# Tuning a nanobody against a ComFB family protein

The surface this nanobody covers is a helical face of the late competence development ComFB family protein from Savagea. It mixes valines, leucines and a tyrosine with charged arginines and glutamates, so a binder meets both greasy and polar groups there.

Target sequence: MIVNVMEEVVEEVLKRYRTELKLCCDCQHCTTDVKALALNDLTPKYVTNPNHSVYVRAVLEGDPQEVTKLLSVVTRAASKVSANPRCSANSTRE

Starting nanobody (VHH): QVQLVESGGGLVQAGGSLRLSCAASRSTFILSRMGWYRQAPGKQRELVADISVLGGINYADSVKGRFTIARDNAKNTAYLQMNSLKPEDTAVYYCNAELGILGPRELWGQGTQVTVSS

The predicted pose of the binder on its target:
């Protein structure tokens, strides 16, 4: 119905820069936590037609201030999750 | 149109040092990765070092501990400090970069000759 294009953008950044972001693991819990934290600090970009997501991404890529903000937000989110990872605490705790 | 401008090559004695620079011309796009490949006569072009916009670094095994890569994101410039040079480091060094963080487009410099004499 409607889609926030920034969800797929954050997902792609996490996929491409996993090593540099130093995530504790690539499990769904950590990835989802980083995505949620990052999205709460980004301006959403809603579309009703998935074909329009390419235009939203093109506008973003052409704005270095917005790209820098995106990378900064995702890096901070990844750092927060890695400092207190739920995945390493979730296995055998009582 | 984005172009990579290289400098810093030349002739040096073994054990010496050189510093290569690679600057991107004006661009509204972020360079997600910058680095160097090198090609000696009769050999395939090989990765020497690269660095991402987030600071992730890769080195070829043959240069680890001797070469250091860094980048200045504000100037869209990367630097390769080459210490303890050996004759086998003799090659043409090509700056390489990726334009954009979501759908990267690759750029190549014209190449800079580095010659290490015995």
């Amino acid at each position: 119905m409607i889609v926030n294009v920034m969800e797929e953008v954050v997902e792609e950044v996490l996929k491409r820069y996993r090593t540099e972001l130093k995530l504790c693991c690539d499990c769904q819990h950590c990835t989802t936590d980083v995505k949620a934290l990052a999205l709460n600090d980004l301006t959403p970009k809603y579309v009703t037609n998935p074909n329009h997501s390419v235009y939203v991404r093109a506008v973003l890529e052409g704005d270095p201030q917005e790209v820098t903000k995106l990378l900064s937000v995702v890096t901070r989110a990844a750092s927060k999750v890695s400092a207190n990872p739920r995945c390493s605490a979730n296995s055998t705790r009582e | 149109q984005v172009q990579l401008v290289e400098s810093g090559g030349g002739l040096v004695q073994a054990g010496g040092s050189l510093r290569l620079s690679c600057a991107a011309s004006r661009s509204t796009f972020i360079l997600s990765r910058m680095g160097w490949y090198r090609q000696a006569p009769g050999k395939q072009r090989e990765l020497v070092a690269d660095i991402s916009v987030l600071g992730g670094i890769n080195y070829a095994d043959s240069v680890k501990g001797r070469f250091t890569i860094a980048r200045d994101n504000a100037k869209n410039t990367a630097y390769l400090q080459m210490n303890s040079l050996k004759p086998e480091d003799t090659a043409v060094y090509y700056c390489n970069a990726e334009l954009g963080i979501l759908g990267p487009r690759e750029l190549w410099g014209q190449g800079t000759q580095v010659t290490v004499s015995s």

Numbering runs sequentially along each chain and follows no antibody scheme. At the start, the binder's CDR1 lies against target E61, P64 and V67, and its CDR2 covers target Y17, E20, L21 and L71. CDR3 reaches target V9, E12, R16, R57, E61, V67 and L71.

Every gain, loss and tie below, like every structure, is computed rather than measured. All changes are in the binder, and each mutant is made from, and compared with, the best design so far.

## S52->V, L102->I and G103->N

In CDR2, S52 hydrogen bonds to target E20. In CDR3, L102 rests against target V9, E12, R57 and E61, while G103 only grazes E61. The triple mutant comes out ahead in the prediction, and all three changes are carried forward.

V52 trades the hydrogen bond for packing against target Y17 and E20. I102 leaves target E12, reaches L60 and L70, and adds a backbone hydrogen bond to R57. N103 lies against target R57, hydrogen bonds to its side chain and backbone, and makes a backbone bond to E61. Both the nonpolar and the polar additions could contribute, and this mutant alone cannot separate them.

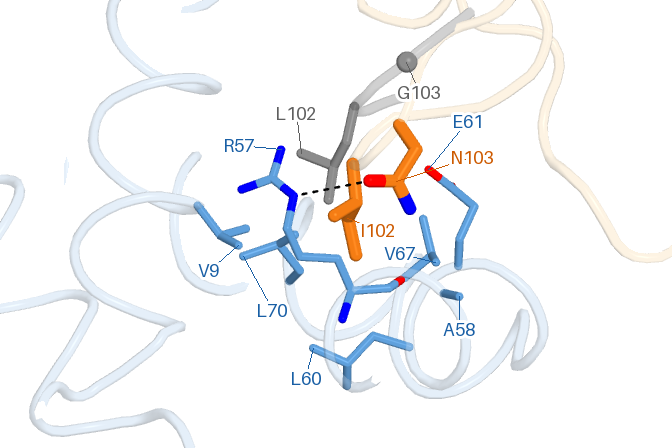
L102->I and G103->N near target R57, L60, E61 and L70, with old side chains in gray, new ones in orange and target residues in blue. Only one of the repeated predictions is pictured each time, with dashes for its possible hydrogen bonds; some don't hold up in repeat predictions, and the text doesn't count them.

## L54->I

The binder's L54, in CDR2, touches target Y17, E20 and L21. Isoleucine scores about level with it, so leucine stays.

I54 keeps those neighbors and adds target L71, and binder E98 gains a hydrogen bond to target Y17. This patch seems to accept either branching pattern.

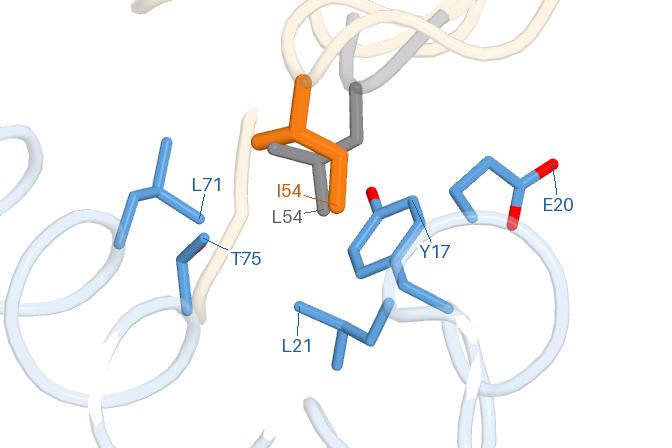
L54->I beside target Y17, E20, L21 and L71.

## I102->L

This change restores the original leucine where I102 contacts target V9, R57, L60, E61 and L70. The reversion is expected to hurt.

Leucine keeps the backbone hydrogen bonds but misses target L70, and the neighboring binder residue N103 loses its hold on target R57. Isoleucine branches at the beta carbon, next to the backbone, and that shape may both fit the site and position the loop.

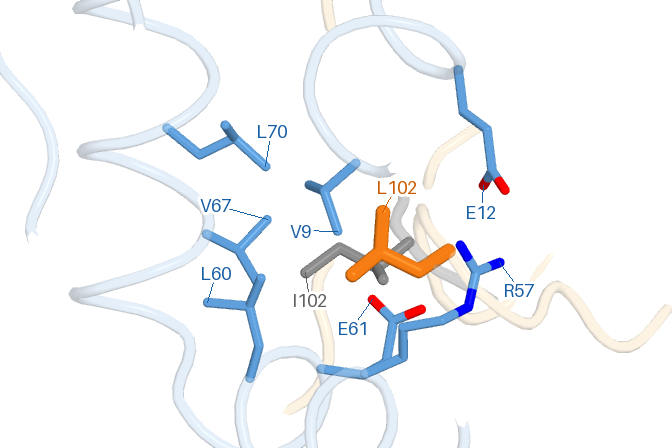
I102->L among target V9, R57, L60, E61 and L70.

## F29->T, G100->R and I102->E

F29 in CDR1 lies against target E61 and G62. In CDR3, G100 brushes target E61, and I102 sits among target V9, L60 and L70. The mutant scores far below the best design so far.

The model cannot place it reliably on the target. A glutamate among nonpolar side chains and near target E61 is a plausible cause, although the other changes may share the blame.

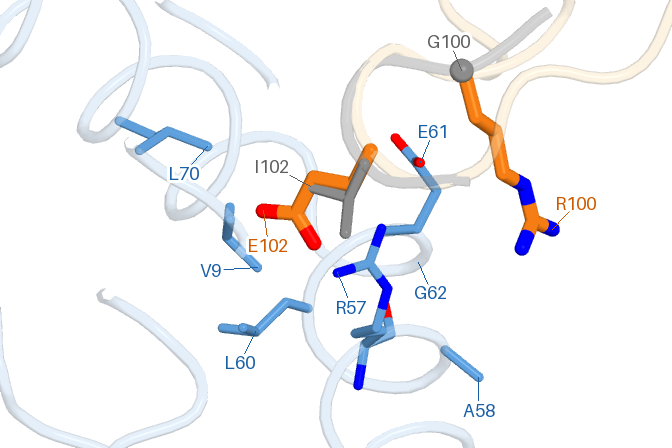
I102->E and G100->R, with the mutant laid onto the earlier design's pose, near target V9, R57, E61 and L70.

## I102->T

Threonine keeps the beta branch of I102, which reaches target L60 and L70, but is shorter and carries a hydroxyl. It comes out far behind in the prediction.

T102 touches target V9 and E12 and hydrogen bonds to E61, but no longer packs against R57, L60 or L70. Binder N103 also lets go of target R57. Branching alone is apparently insufficient, and the new hydrogen bond does not seem to repay the lost nonpolar bulk.

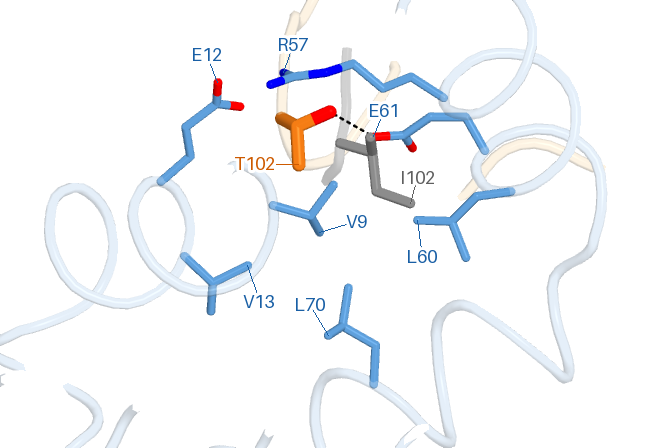
I102->T with target V9, E12, L60, E61 and L70.

## G100->N, I101->S and I102->V

G100 hardly meets target E61. I101 packs against target Y17, V67 and L71 and makes backbone hydrogen bonds to R16 and E61, while I102 occupies the site by target L60 and L70. By the score, this mutant is greatly inferior.

No dependable pose emerges. Shrinking adjacent isoleucines, one to a polar serine, probably strips away much of the loop's hydrophobic surface, but the individual effects are unresolved.

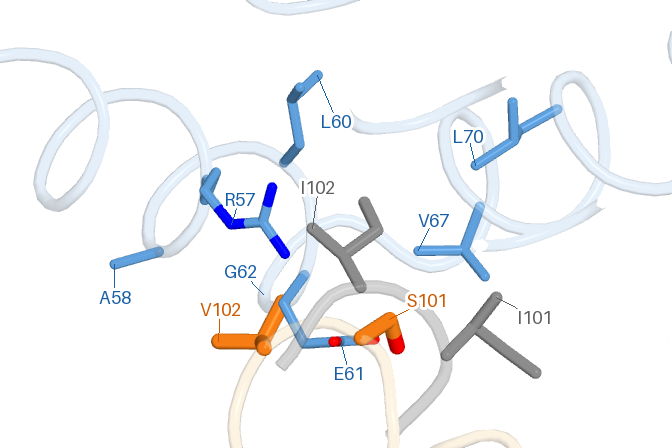
I102->V and I101->S, with the mutant overlaid on the earlier design's pose, near target L60, E61, V67 and L70.

## G55->L

G55 in CDR2 has no lasting contact with the target. Leucine there makes no clear difference to the prediction and is not kept.

L55 takes over target Y17, E20 and L21 as binder L54 gives them up, so one leucine seems simply to stand in for another. Target E20 also gains a salt bridge with binder R33 but comes close to the like charge of binder D50, and these effects may cancel.

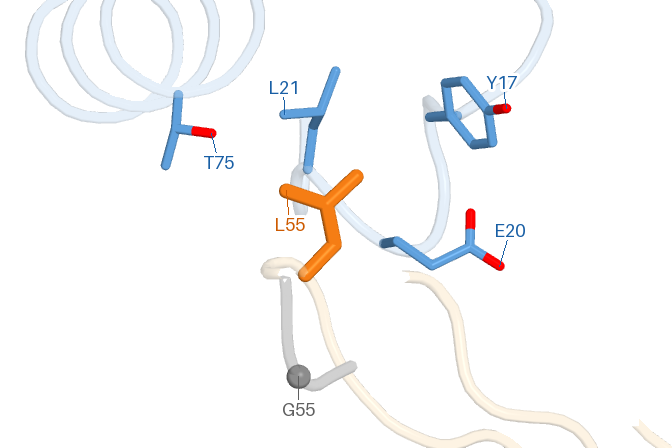
G55->L, with the old binder laid onto the new pose, beside target Y17, E20 and L21.

## I30->V

I30 in CDR1 leans on target V67, and valine shortens it by one carbon. The mutant scores below the best design so far.

V30 still touches target V67, but binder N103 loses its packing on target R57 and its bond to that side chain. The longer residue may help seat the whole binder, though the contacts do not show how.

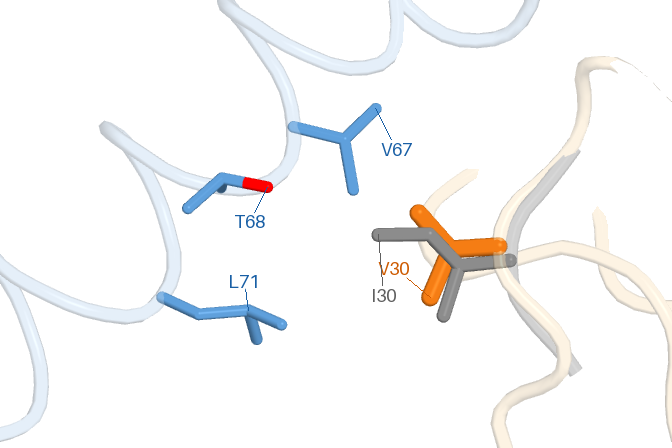
I30->V next to target V67, T68 and L71.

## I102->F

Here an aromatic ring replaces the isoleucine lying among target V9, R57, L60, E61 and L70. The prediction puts this mutant behind.

F102 keeps those neighbors and adds target E12 and V13. However, its backbone bond to target R57 disappears, as do binder N103's contacts with that arginine. Leucine and threonine disturb N103 too, which suggests that position 102 must fill its site without displacing the rest of the loop.

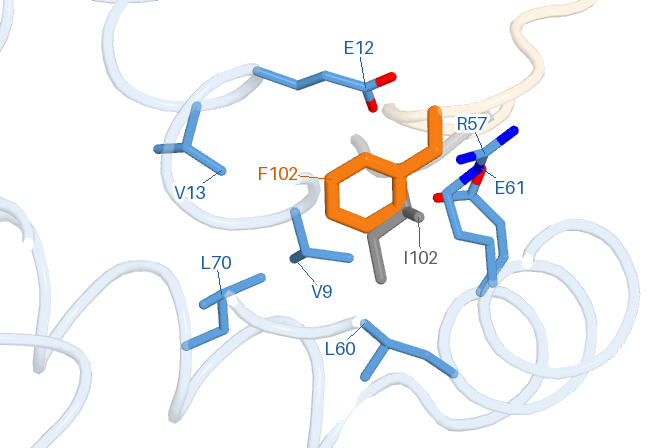
I102->F among target V9, E12, V13, R57 and L70.

## F29->L, G56->T and E98->D

F29 covers target E61 and G62. G56 in CDR2 only skims target E20, and E98 in CDR3 makes marginal contact with target R16 and Y17. Together these changes are expected to hurt.

L29 retains only target E61, T56 meets target E20, and D98 has no stable partner. Binder S32 gains packing on target Y17 while binder V52 loses it, and binder N103 stops packing on target R57. With so much shifting, the loss cannot be assigned to one change.

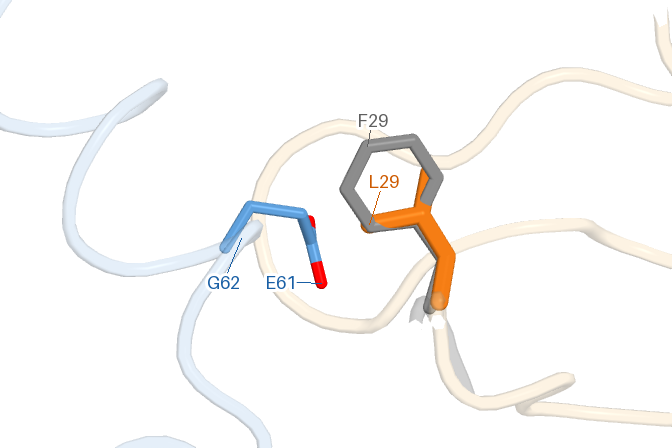
F29->L beside target E61 and G62.

## S32->A

S32 in CDR1 sits just within reach of target Y17, and alanine removes its hydroxyl. This mutant is superior by the score and becomes the best design so far.

A32 still only grazes target Y17, but binder E98 now hydrogen bonds to that tyrosine. A small nonpolar group may suit the space beside the ring. The same bond appears with L54->I without a benefit, so it is unlikely to be the whole explanation.

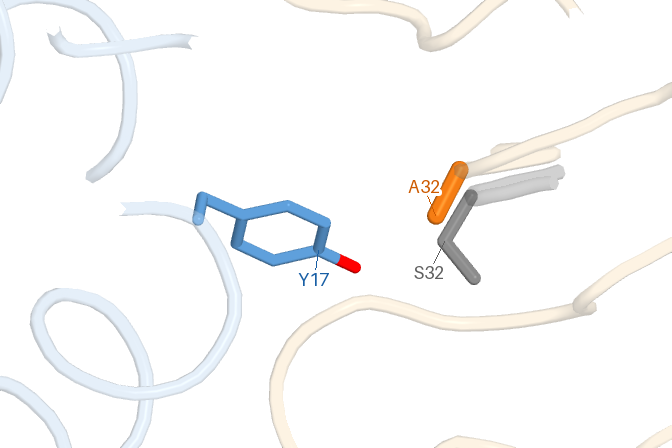
S32->A next to target Y17.

## E98->S

With A32 in place, E98 hydrogen bonds to target Y17. Shortening it to serine leaves the mutant behind in the prediction.

S98 makes no consistent target contact. Glutamate probably supplies the reach needed to accept a hydrogen bond from the tyrosine hydroxyl, which also fits the lack of contact with aspartate earlier.

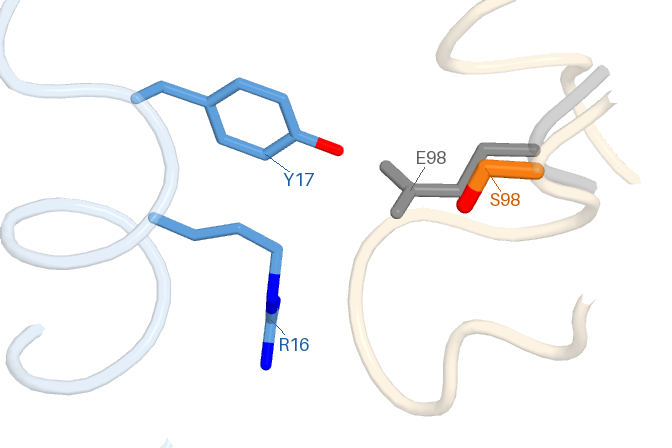
E98->S near target R16 and Y17.

## N103->Y

N103 lies against target R57 and hydrogen bonds to its side chain and backbone. Tyrosine in its place is expected to hurt badly.

Y103 keeps the backbone bond to target E61 but abandons R57 and rests on the target's V54. Asparagine's compact amide can both donate and accept hydrogen bonds close to the loop, a geometry that a long ring presumably cannot reproduce.

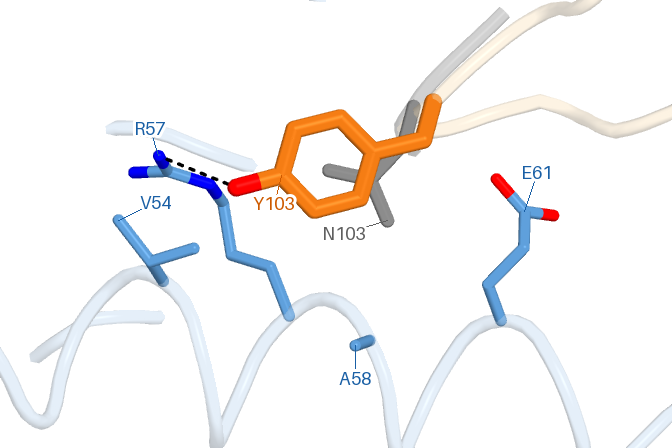
N103->Y with target V54, R57, A58 and E61.

## I101->Y

In the current design, I101 contacts target V67 and L71 and makes backbone hydrogen bonds to R16 and E61. The tyrosine mutant scores far below it.

Its placement on the target is too uncertain to give contacts. The ring may be too large for this space between helices.

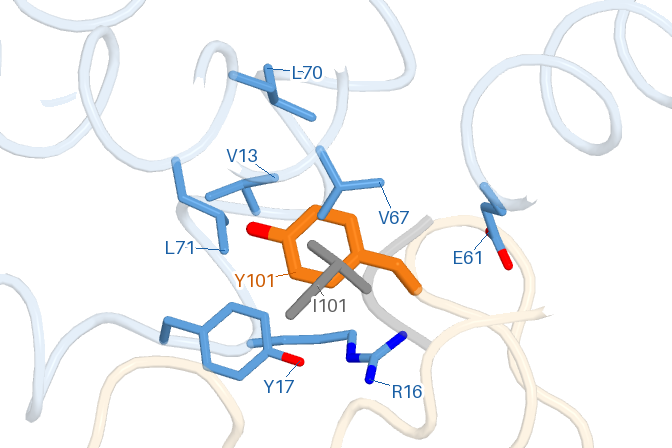
I101->Y amid target V13, Y17, V67 and L71.

## I101->M

Methionine offers a flexible, unbranched chain where I101 meets target V67 and L71. It is inferior by the score.

M101 preserves that packing and the backbone bonds, and also touches target Y17, so the contacts do not explain the loss. One possibility is the cost of ordering a more flexible side chain.

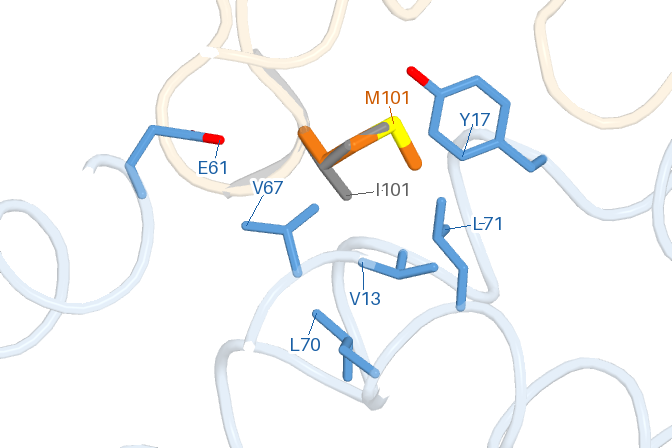
I101->M near target Y17, E61, V67 and L71.

## I101->V

Valine trims a carbon from the isoleucine resting on target V67 and L71 while keeping its beta branch. The prediction is essentially a tie, and I101 stays.

V101 holds the same packing and the backbone bond to target E61. The bond to target R16 goes, while binder R33 gains a salt bridge with target E20. Set beside methionine, this hints that branching matters more here than length.

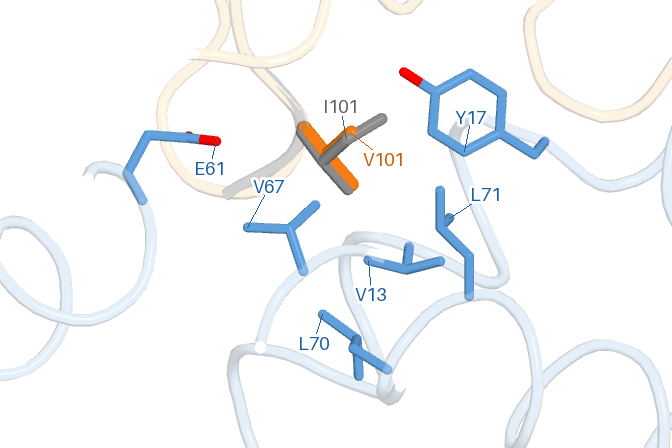
I101->V beside target E61, V67 and L71.

## F29->I

The ring of F29 lies over target E61 and G62, and this time it is replaced on its own. Isoleucine scores above it, and the change is carried forward.

I29 touches only target E61. Binder I30 regains target P64, while binder N103 stops packing on target R57 but keeps its hydrogen bonds. A smaller branched residue may let CDR1 settle more comfortably. The earlier threonine and leucine came with other changes, so neither offers a clean comparison.

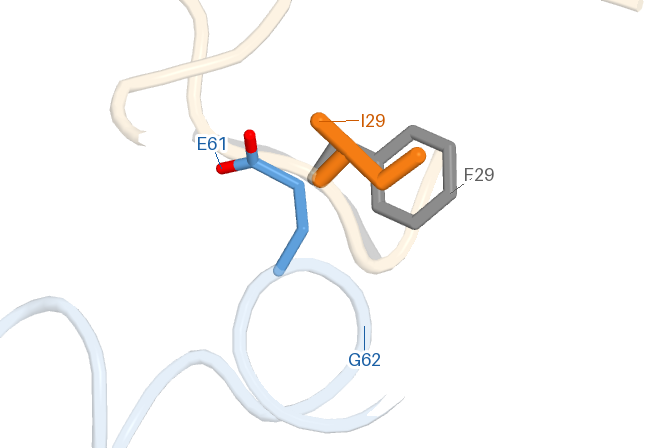
F29->I next to target E61 and G62.

## I101->L

I101 now contacts target Y17, V67 and L71, and leucine moves its branch one carbon outward. The mutant comes out behind in the prediction.

L101 additionally reaches target V13 and L70, but its backbone bond to target R16 is lost, and binder I30 leaves target P64. Valine loses the same bond without penalty, so the missing beta branch is the more consistent explanation.

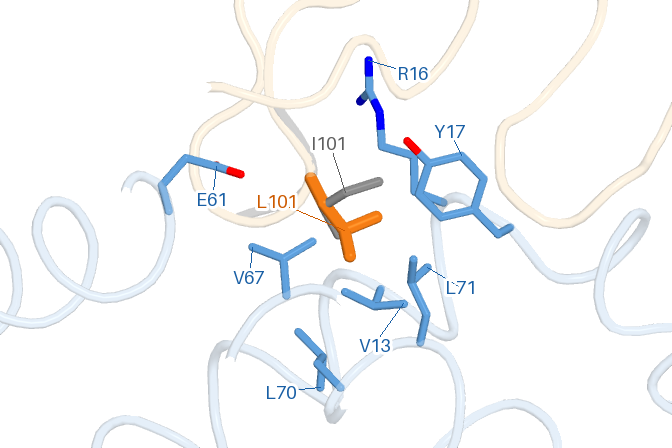
I101->L among target V13, R16, Y17, V67, L70 and L71.

## The final design

The best design overall is the F29->I mutant, which also carries S32->A, S52->V, L102->I and G103->N. It scores far above the starting nanobody, and its interface is predicted with confidence.

Final sequence: QVQLVESGGGLVQAGGSLRLSCAASRSTIILARMGWYRQAPGKQRELVADIVVLGGINYADSVKGRFTIARDNAKNTAYLQMNSLKPEDTAVYYCNAELGIINPRELWGQGTQVTVSS

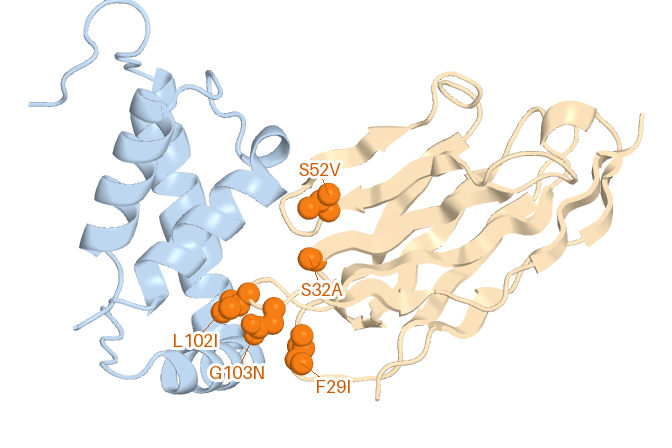
The whole final complex, with the target in pale blue, the binder in pale orange and side chains that differ from the start as orange spheres.

## What this target wants from a binder

The predictions favor an interface carried by CDR3 positions 101 to 103, with backbone hydrogen bonds to target E61. Position 101 does best with a beta-branched nonpolar residue, isoleucine or valine, against target V67 and L71. Position 102 favors isoleucine among target V9, L60 and L70, and position 103 favors asparagine bonded to target R57.

Around target Y17, the predictions prefer binder alanine at 32 and a glutamate at 98 long enough to hydrogen bond. CDR2 covers target Y17, E20 and L21 with aliphatic residues: leucine and isoleucine serve about equally at 54, while valine at 52 is never tested alone. In CDR1, isoleucine is favored at both 29 and 30.

The changes to avoid, by these predictions, are aromatic rings at 101 to 103, leucine or methionine at 101, leucine or a polar side chain at 102, and shorter residues at 30 or 98. Touching more of the target is a poor guide on its own, since F102, M101 and L101 all gain neighbors and still score lower.